Mutating a nanobody against a tea plant cystatin

The starting design was a 124-residue nanobody (VHH), modelled with its CDR3 lying across a helix and a neighbouring strand of a cystatin domain-containing protein from Camellia sinensis var. sinensis. All structures and binding effects here were computed, not measured.

Target sequence: MTHEDSLRYNKQVKESGGFDVETFPNCSNCIRRPLGKLDKRLRKKLECYSKRAIAEFNLKNSTNFQFVKVHKANARLVSGLVYYITFAAKDPAATKFEIFQVSLHAPIRADIKIYLCRIKPKA

Starting nanobody: QVQLQESGGGLVQAGGSLRLSCTVSGRISSRSTMGWFRQAAGKGREFVAAMRWSRDNTYHTDSVKGRFTISKDSAKNTMYLQMNSLKPEDTAVYYCAHSDTLVFYDRPESYDNWGQGTQVTVSS

The predicted pose of the binder on its target:
């Protein structure tokens, strides 16, 4: 990973929270797109995590968003994985979807810990 | 980007009161979440209180319920933390925090902008 690549990576992580980053070569511990195409088992797992996140989000914010689908995810290898999931959810009373971002740690032998869940900030 | 400046900290006897202010420079969106956190020496940042800027929703951690009240003055772009019945265990640096969207309000990781902090010391 070149110095220029490192600067661009760090800027993307800072600006997006890890949700919108390029995959850089020669960086095994970087946030990267692990899923060029989601296999069915991984997709179902990410959907499950997203549903748990939106349930807690609804409780904390007094909202009623219902999960729609995962758009994309990034991951970082740690003890287990940290996932950065972008998913759509919709308030049944609304006409359009909102885009959500959730980050969480999925440890090898424990339940997940959800770090944050937010409506994606507008540019 | 918003910038945050806390004020109103100081030394106070147990049972006393302080009012902290957090002045925000920049635009506060209707979806913004504002929070108060505190950090005692040698510990991590602890959630104290939060509010959604455009709504009446306020949230307080259990240990401060009934004693601390978060509020705002939208005309002054200022958030407040009224702290009554102060205890020595409330001694900490108090930080205000901002996110421009709806978040998990009790998680430090949810917030993008932080003030520099104001010291509150409660003597017995």

Numbering runs sequentially along each chain, without an antibody scheme. In CDR3, Thr101 and Leu102 hydrogen-bonded to the backbone of target Ile119, while Phe104 sat between helix and strand. Around them, binder Arg31, Asp106, Arg107 and Asp112 formed salt bridges with target Glu98, Lys60, Glu56 and Arg118, respectively. Each candidate was built from, and compared with, the best design so far, which I'll call the working design.

1. Arg107→Ile replaced a CDR3 arginine that paired with target Glu56 and hydrogen-bonded to the Ile114 backbone, but also sat near the like charge of Lys60. The predicted call: worse. The candidate could not be placed reliably on the target. Losing those polar contacts probably cost more than relieving the repulsion gained, and Arg107 stayed.

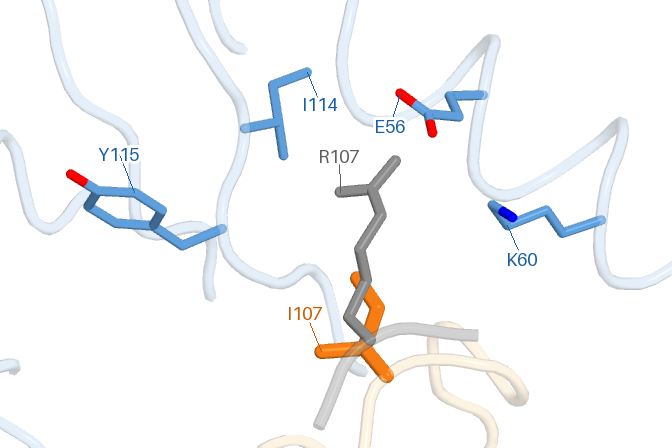
Arg107→Ile near target Glu56, Lys60 and Ile114, with the old side chain gray, the new one orange and target residues blue. The close-ups each come from a single predicted structure, whose polar contacts are dashed; the text counts only contacts that most of the models share.

2. Phe104→Met changed the CDR3 ring that rested against target Glu56, Phe57, Lys60, Ile114, Leu116 and Cys117. It appeared to improve predicted binding greatly and became the working design. Methionine let go of Lys60 and Ile114 but added a backbone-to-backbone hydrogen bond with Cys117. Elsewhere, binder Thr101 reached target Pro121, Arg107 no longer crowded target Lys60, and binder Arg52 and Tyr59 lost their hydrogen bonds to the helix. The flexible side chain may have helped the loop settle against the strand.

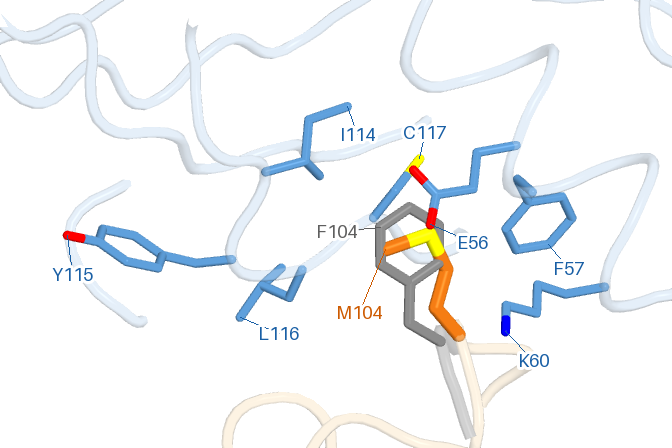
Phe104→Met among target Glu56, Phe57, Leu116 and Cys117.

3. Thr101→Val altered a residue that lay against target Arg118, Ile119 and Pro121 and hydrogen-bonded to the Ile119 backbone. For this variant, computed affinity declined sharply. No dependable binding pose emerged, and threonine was kept. Valine is nearly the same shape but has a methyl in place of the hydroxyl, which points to the hydrogen bond as the important part.

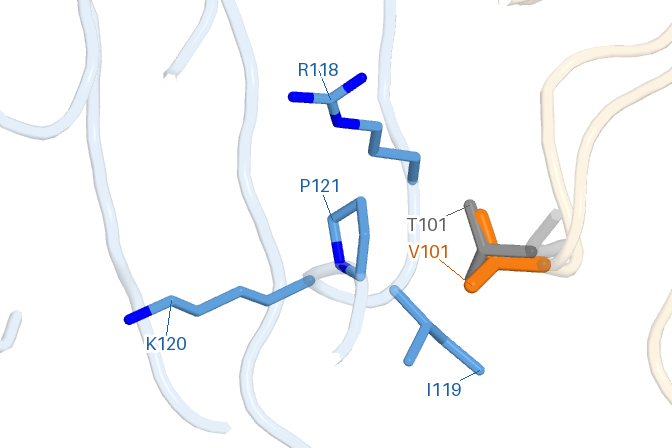
Thr101→Val beside target Arg118, Ile119 and Pro121.

4. Arg52→Asp, Leu102→Tyr and Arg107→Asn came together. Arg52, in CDR2, only grazed target Asn61; Leu102 nestled against target Phe57 and Ile119; Arg107 held target Glu56 and Ile114. The modelled interaction suffered badly, and the candidate was dropped without a clear pose. Tyrosine may have been too bulky and asparagine could not keep the salt bridge, but the blame cannot be divided.

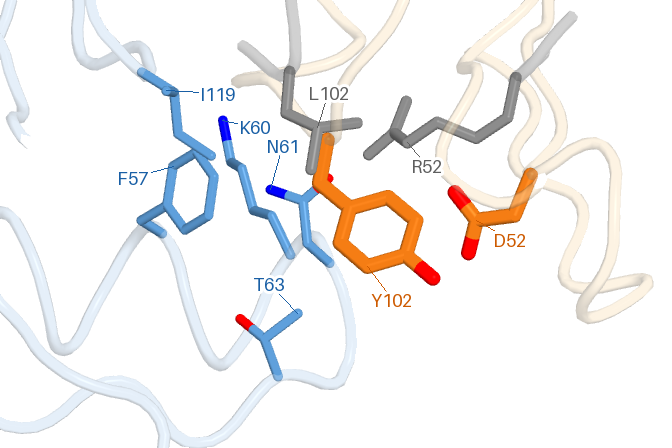
Leu102→Tyr and Arg52→Asp with target Phe57, Asn61 and Ile119.

5. Val103→Asp changed a CDR3 residue whose backbone hydrogen-bonded to target Asn61. Bottom line: much poorer predicted binding, so it was not kept. The placement was too uncertain to read contacts from. A carboxylate beside the hydrophobic centre of the interface may have had to shed water without finding a partner.

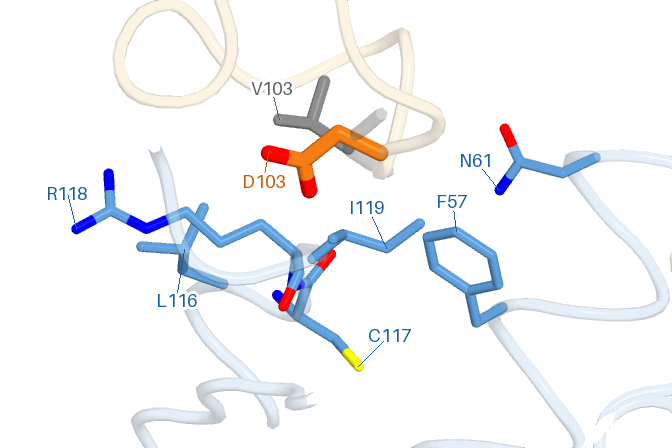
Val103→Asp near target Phe57, Asn61 and Cys117.

6. This candidate combined Tyr59→Glu, Thr101→Phe and Arg107→Lys. Tyr59, in CDR2, brushed target Lys60 and Asn61, while Thr101 bonded to target Ile119 and Arg107 to target Glu56 and Ile114. The computed call: far worse, with no trustworthy pose, and the working design stood. Phenylalanine lacks threonine's hydroxyl, and lysine keeps arginine's charge without its broad hydrogen-bonding group. Either could have hurt, as could the new glutamate.

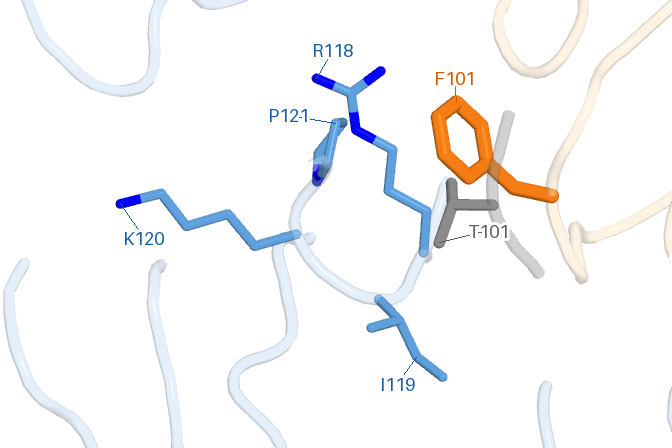
Thr101→Phe beside target Arg118, Ile119 and Pro121.

7. Val103→Gly removed the side chain from the residue whose backbone engaged target Asn61. It appeared to have essentially no effect on predicted binding, so valine stayed. Glycine made the same hydrogen bond. That suggests the valine side chain contributed little, and that aspartate had failed because of what it introduced.

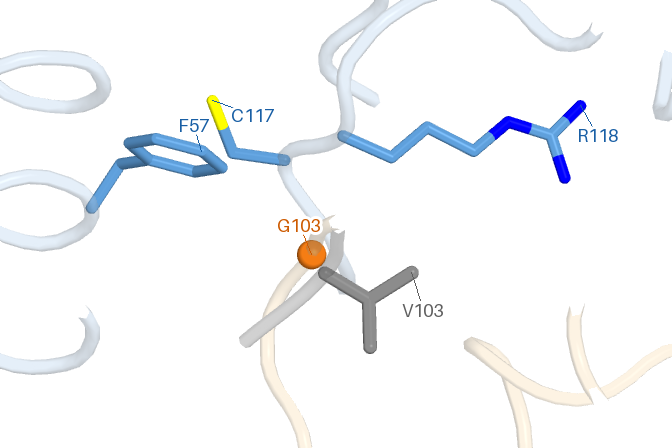
Val103→Gly with target Phe57, Cys117 and Arg118.

8. Arg31→Gly took away the CDR1 side chain that paired with target Glu98. For this variant, predicted affinity declined, and arginine was retained. Glycine made no lasting contact with the target, although binder Leu102 picked up target Asn61. The lost salt bridge is the simplest explanation, perhaps along with a floppier CDR1.

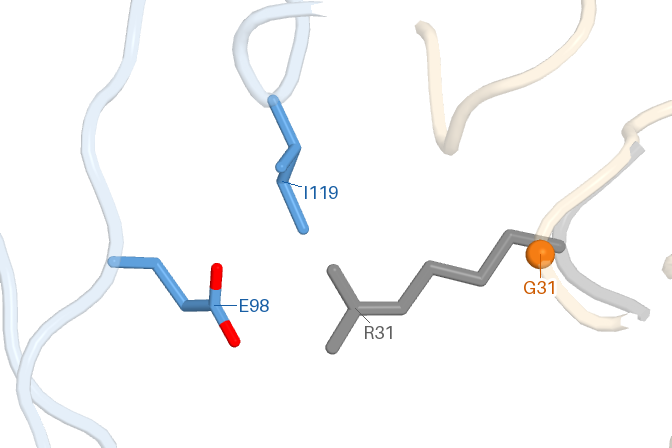
Arg31→Gly opposite target Glu98 and Ile119.

9. Arg31→Gly, Asp106→Glu and Arg107→Gln changed the salt-bridge partners of target Glu98, Lys60 and Glu56, respectively. The predicted interaction suffered heavily, no reliable complex was found, and none was kept. The drop exceeded that for Arg31→Gly alone, so the CDR3 changes probably added harm, whether by neutralising position 107 or lengthening the acid at 106.

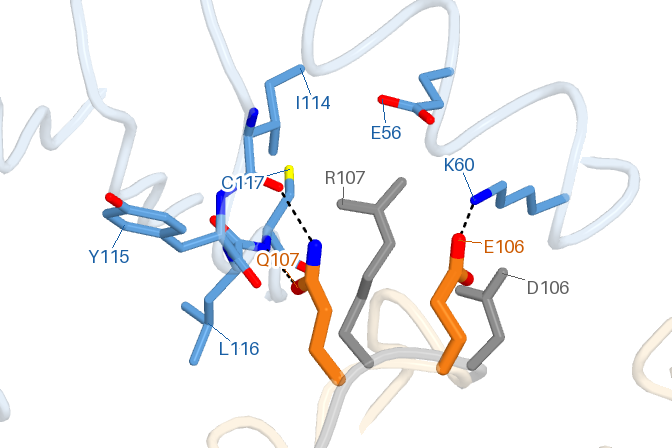
Arg107→Gln and Asp106→Glu near target Glu56, Lys60 and Ile114.

10. Next came Arg52→Phe, Ser110→Thr and Asp112→Ala. Arg52 and Ser110 only skimmed target Asn61 and Leu116, respectively, whereas Asp112 in CDR3 paired with target Arg118. Bottom line on the trio: far poorer modelled binding, and it was discarded. With the pose unresolved, the lost charge pair is only one suspect; a change in loop shape is another.

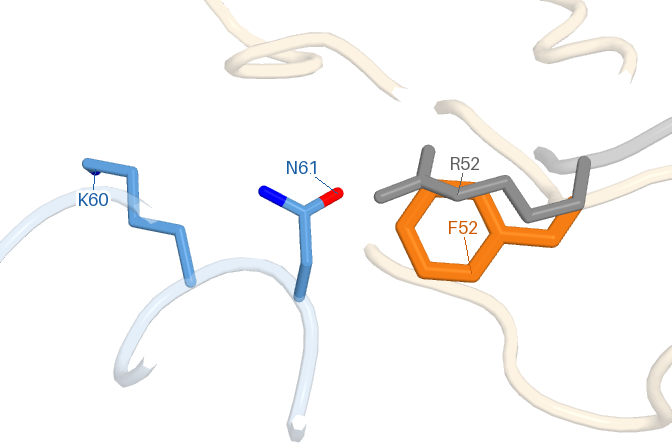
Arg52→Phe next to target Lys60 and Asn61.

11. Val103→Gly, Met104→Phe and Ser110→Gln were made together in CDR3. Val103 had bonded to target Asn61, Met104 had contacted target Glu56, Phe57, Leu116 and Cys117, and Ser110 had grazed target Leu116. The predicted call: better, making this the working design. Gly103 kept its hydrogen bond, and Gln110 lightly touched target Cys117 and Arg118. Phe104 traded target Leu116 for Lys60 and Ile114 while keeping the Cys117 backbone bond that it had lacked at the start. Glycine's flexibility may have let the loop accommodate both ring and bond, though no single mutation can take the credit.

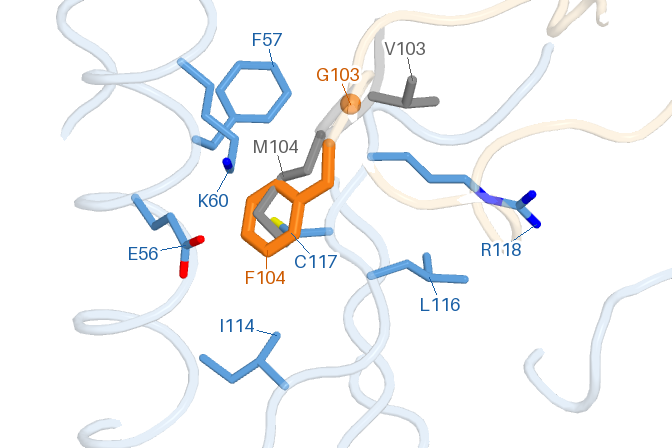
Met104→Phe and Val103→Gly among target Glu56, Phe57, Lys60, Ile114 and Cys117.

12. Gln110→Arg put a positive charge on a residue at the fringe of target Cys117 and Arg118. It appeared to impair predicted binding severely, so glutamine stayed. The candidate had no convincing pose of its own. Repulsion from target Arg118, or simple crowding, would explain how such a lightly engaged position did so much damage.

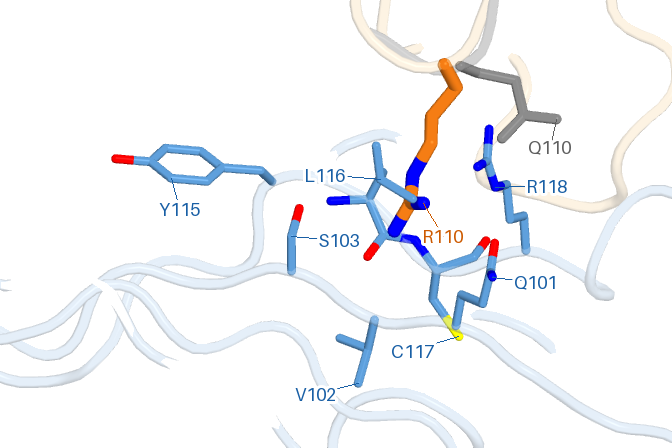
Gln110→Arg near target Leu116, Cys117 and Arg118.

13. This candidate carried Arg31→Thr, Gly103→Glu and Phe104→Val. Arg31 had paired with target Glu98 and leaned on Ile119, Gly103 had bonded to target Asn61, and Phe104 had bridged helix and strand. For this variant, expected affinity fell steeply, and it was rejected with its placement uncertain. A lost salt bridge, another acid at 103 and a short side chain at 104 were all plausible contributors.

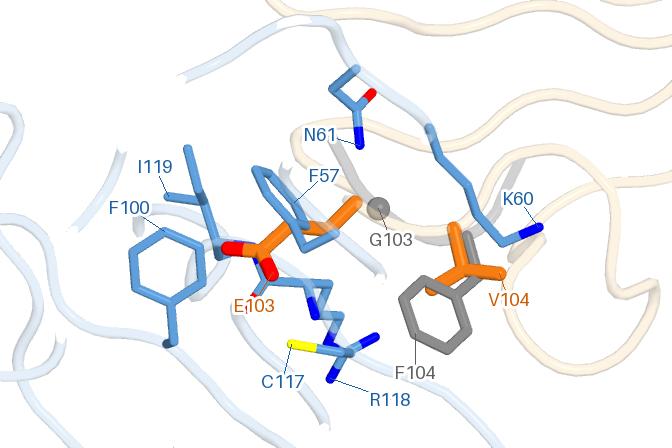
Phe104→Val and Gly103→Glu with target Phe57, Lys60, Asn61 and Cys117.

14. Asp100→Glu lengthened a CDR3 acid that only just reached target Pro121. The modelled interaction was essentially unaffected, and aspartate remained. Glutamate brushed target Pro121 and Lys122, and binder Asp112 recovered its salt bridge with target Arg118, which had lapsed in the working design. Contacts at this edge probably gain little because water competes for them.

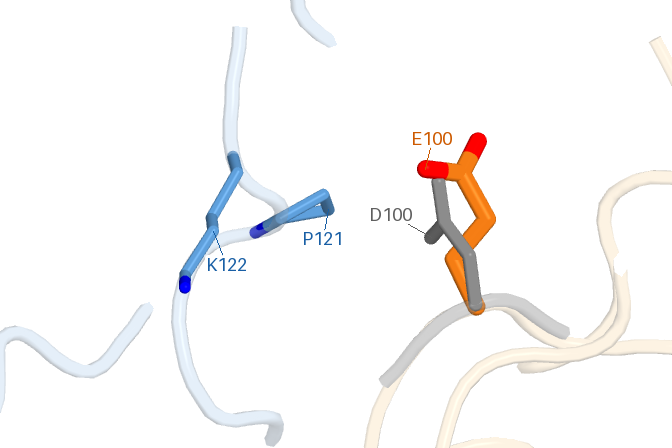
Asp100→Glu beside target Pro121 and Lys122.

15. Leu102→Ile moved the branch point of a side chain that lay against target Phe57 and Ile119, at a residue paired backbone to backbone with Ile119. Bottom line: improved predicted binding, and the mutation was adopted. Isoleucine kept those contacts and added target Asn61, while binder Glu109 came to rest on target Leu116. Beta-branched residues favor extended backbones, so isoleucine may have steadied the pairing as well as fitting more snugly.

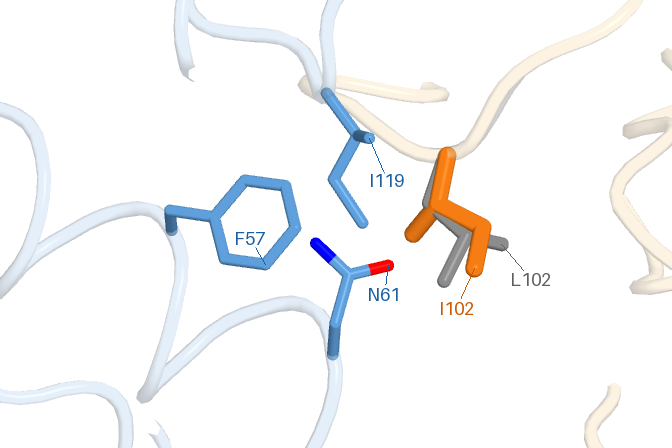
Leu102→Ile against target Phe57, Asn61 and Ile119.

Candidate 15 was the best overall, with a confidently modelled interface and far better predicted binding than the start. Its net mutations were Leu102→Ile, Val103→Gly and Ser110→Gln, since position 104 had returned to phenylalanine.

Final nanobody: QVQLQESGGGLVQAGGSLRLSCTVSGRISSRSTMGWFRQAAGKGREFVAAMRWSRDNTYHTDSVKGRFTISKDSAKNTMYLQMNSLKPEDTAVYYCAHSDTIGFYDRPEQYDNWGQGTQVTVSS

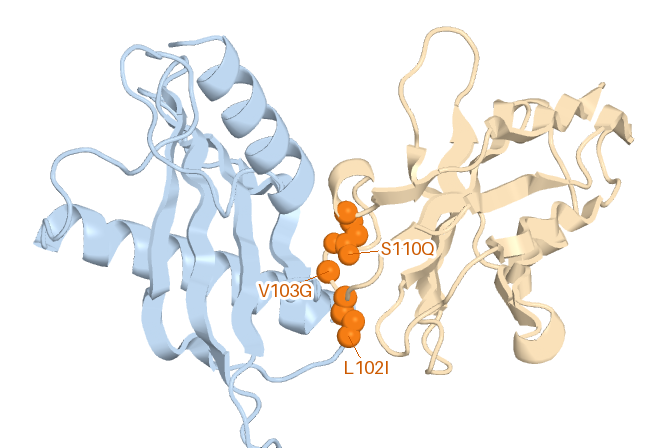
The whole final complex, with the target pale blue, the binder pale orange and side chains that differ from the start as orange spheres.

So what does this target want? The predictions favored an interface carried by binder residues 101 to 107, with backbone hydrogen bonds to target Cys117, Ile119 and Asn61. They favored threonine's hydroxyl at 101, a branched aliphatic residue at 102 (isoleucine over leucine), and glycine or valine at 103. Position 104 suited a large hydrophobic side chain against target Phe57: methionine did better in the original loop, while phenylalanine worked well alongside Gly103 and Gln110.

Around that core, the preferred designs kept Arg31 opposite target Glu98 and Arg107 opposite target Glu56. Binder Tyr105 and Asp106 engaged target Lys60, though neither was tested alone. On these predictions, avoid an acid at 103, an arginine at 110, losing the hydroxyl at 101, and giving up the arginine at either 31 or 107.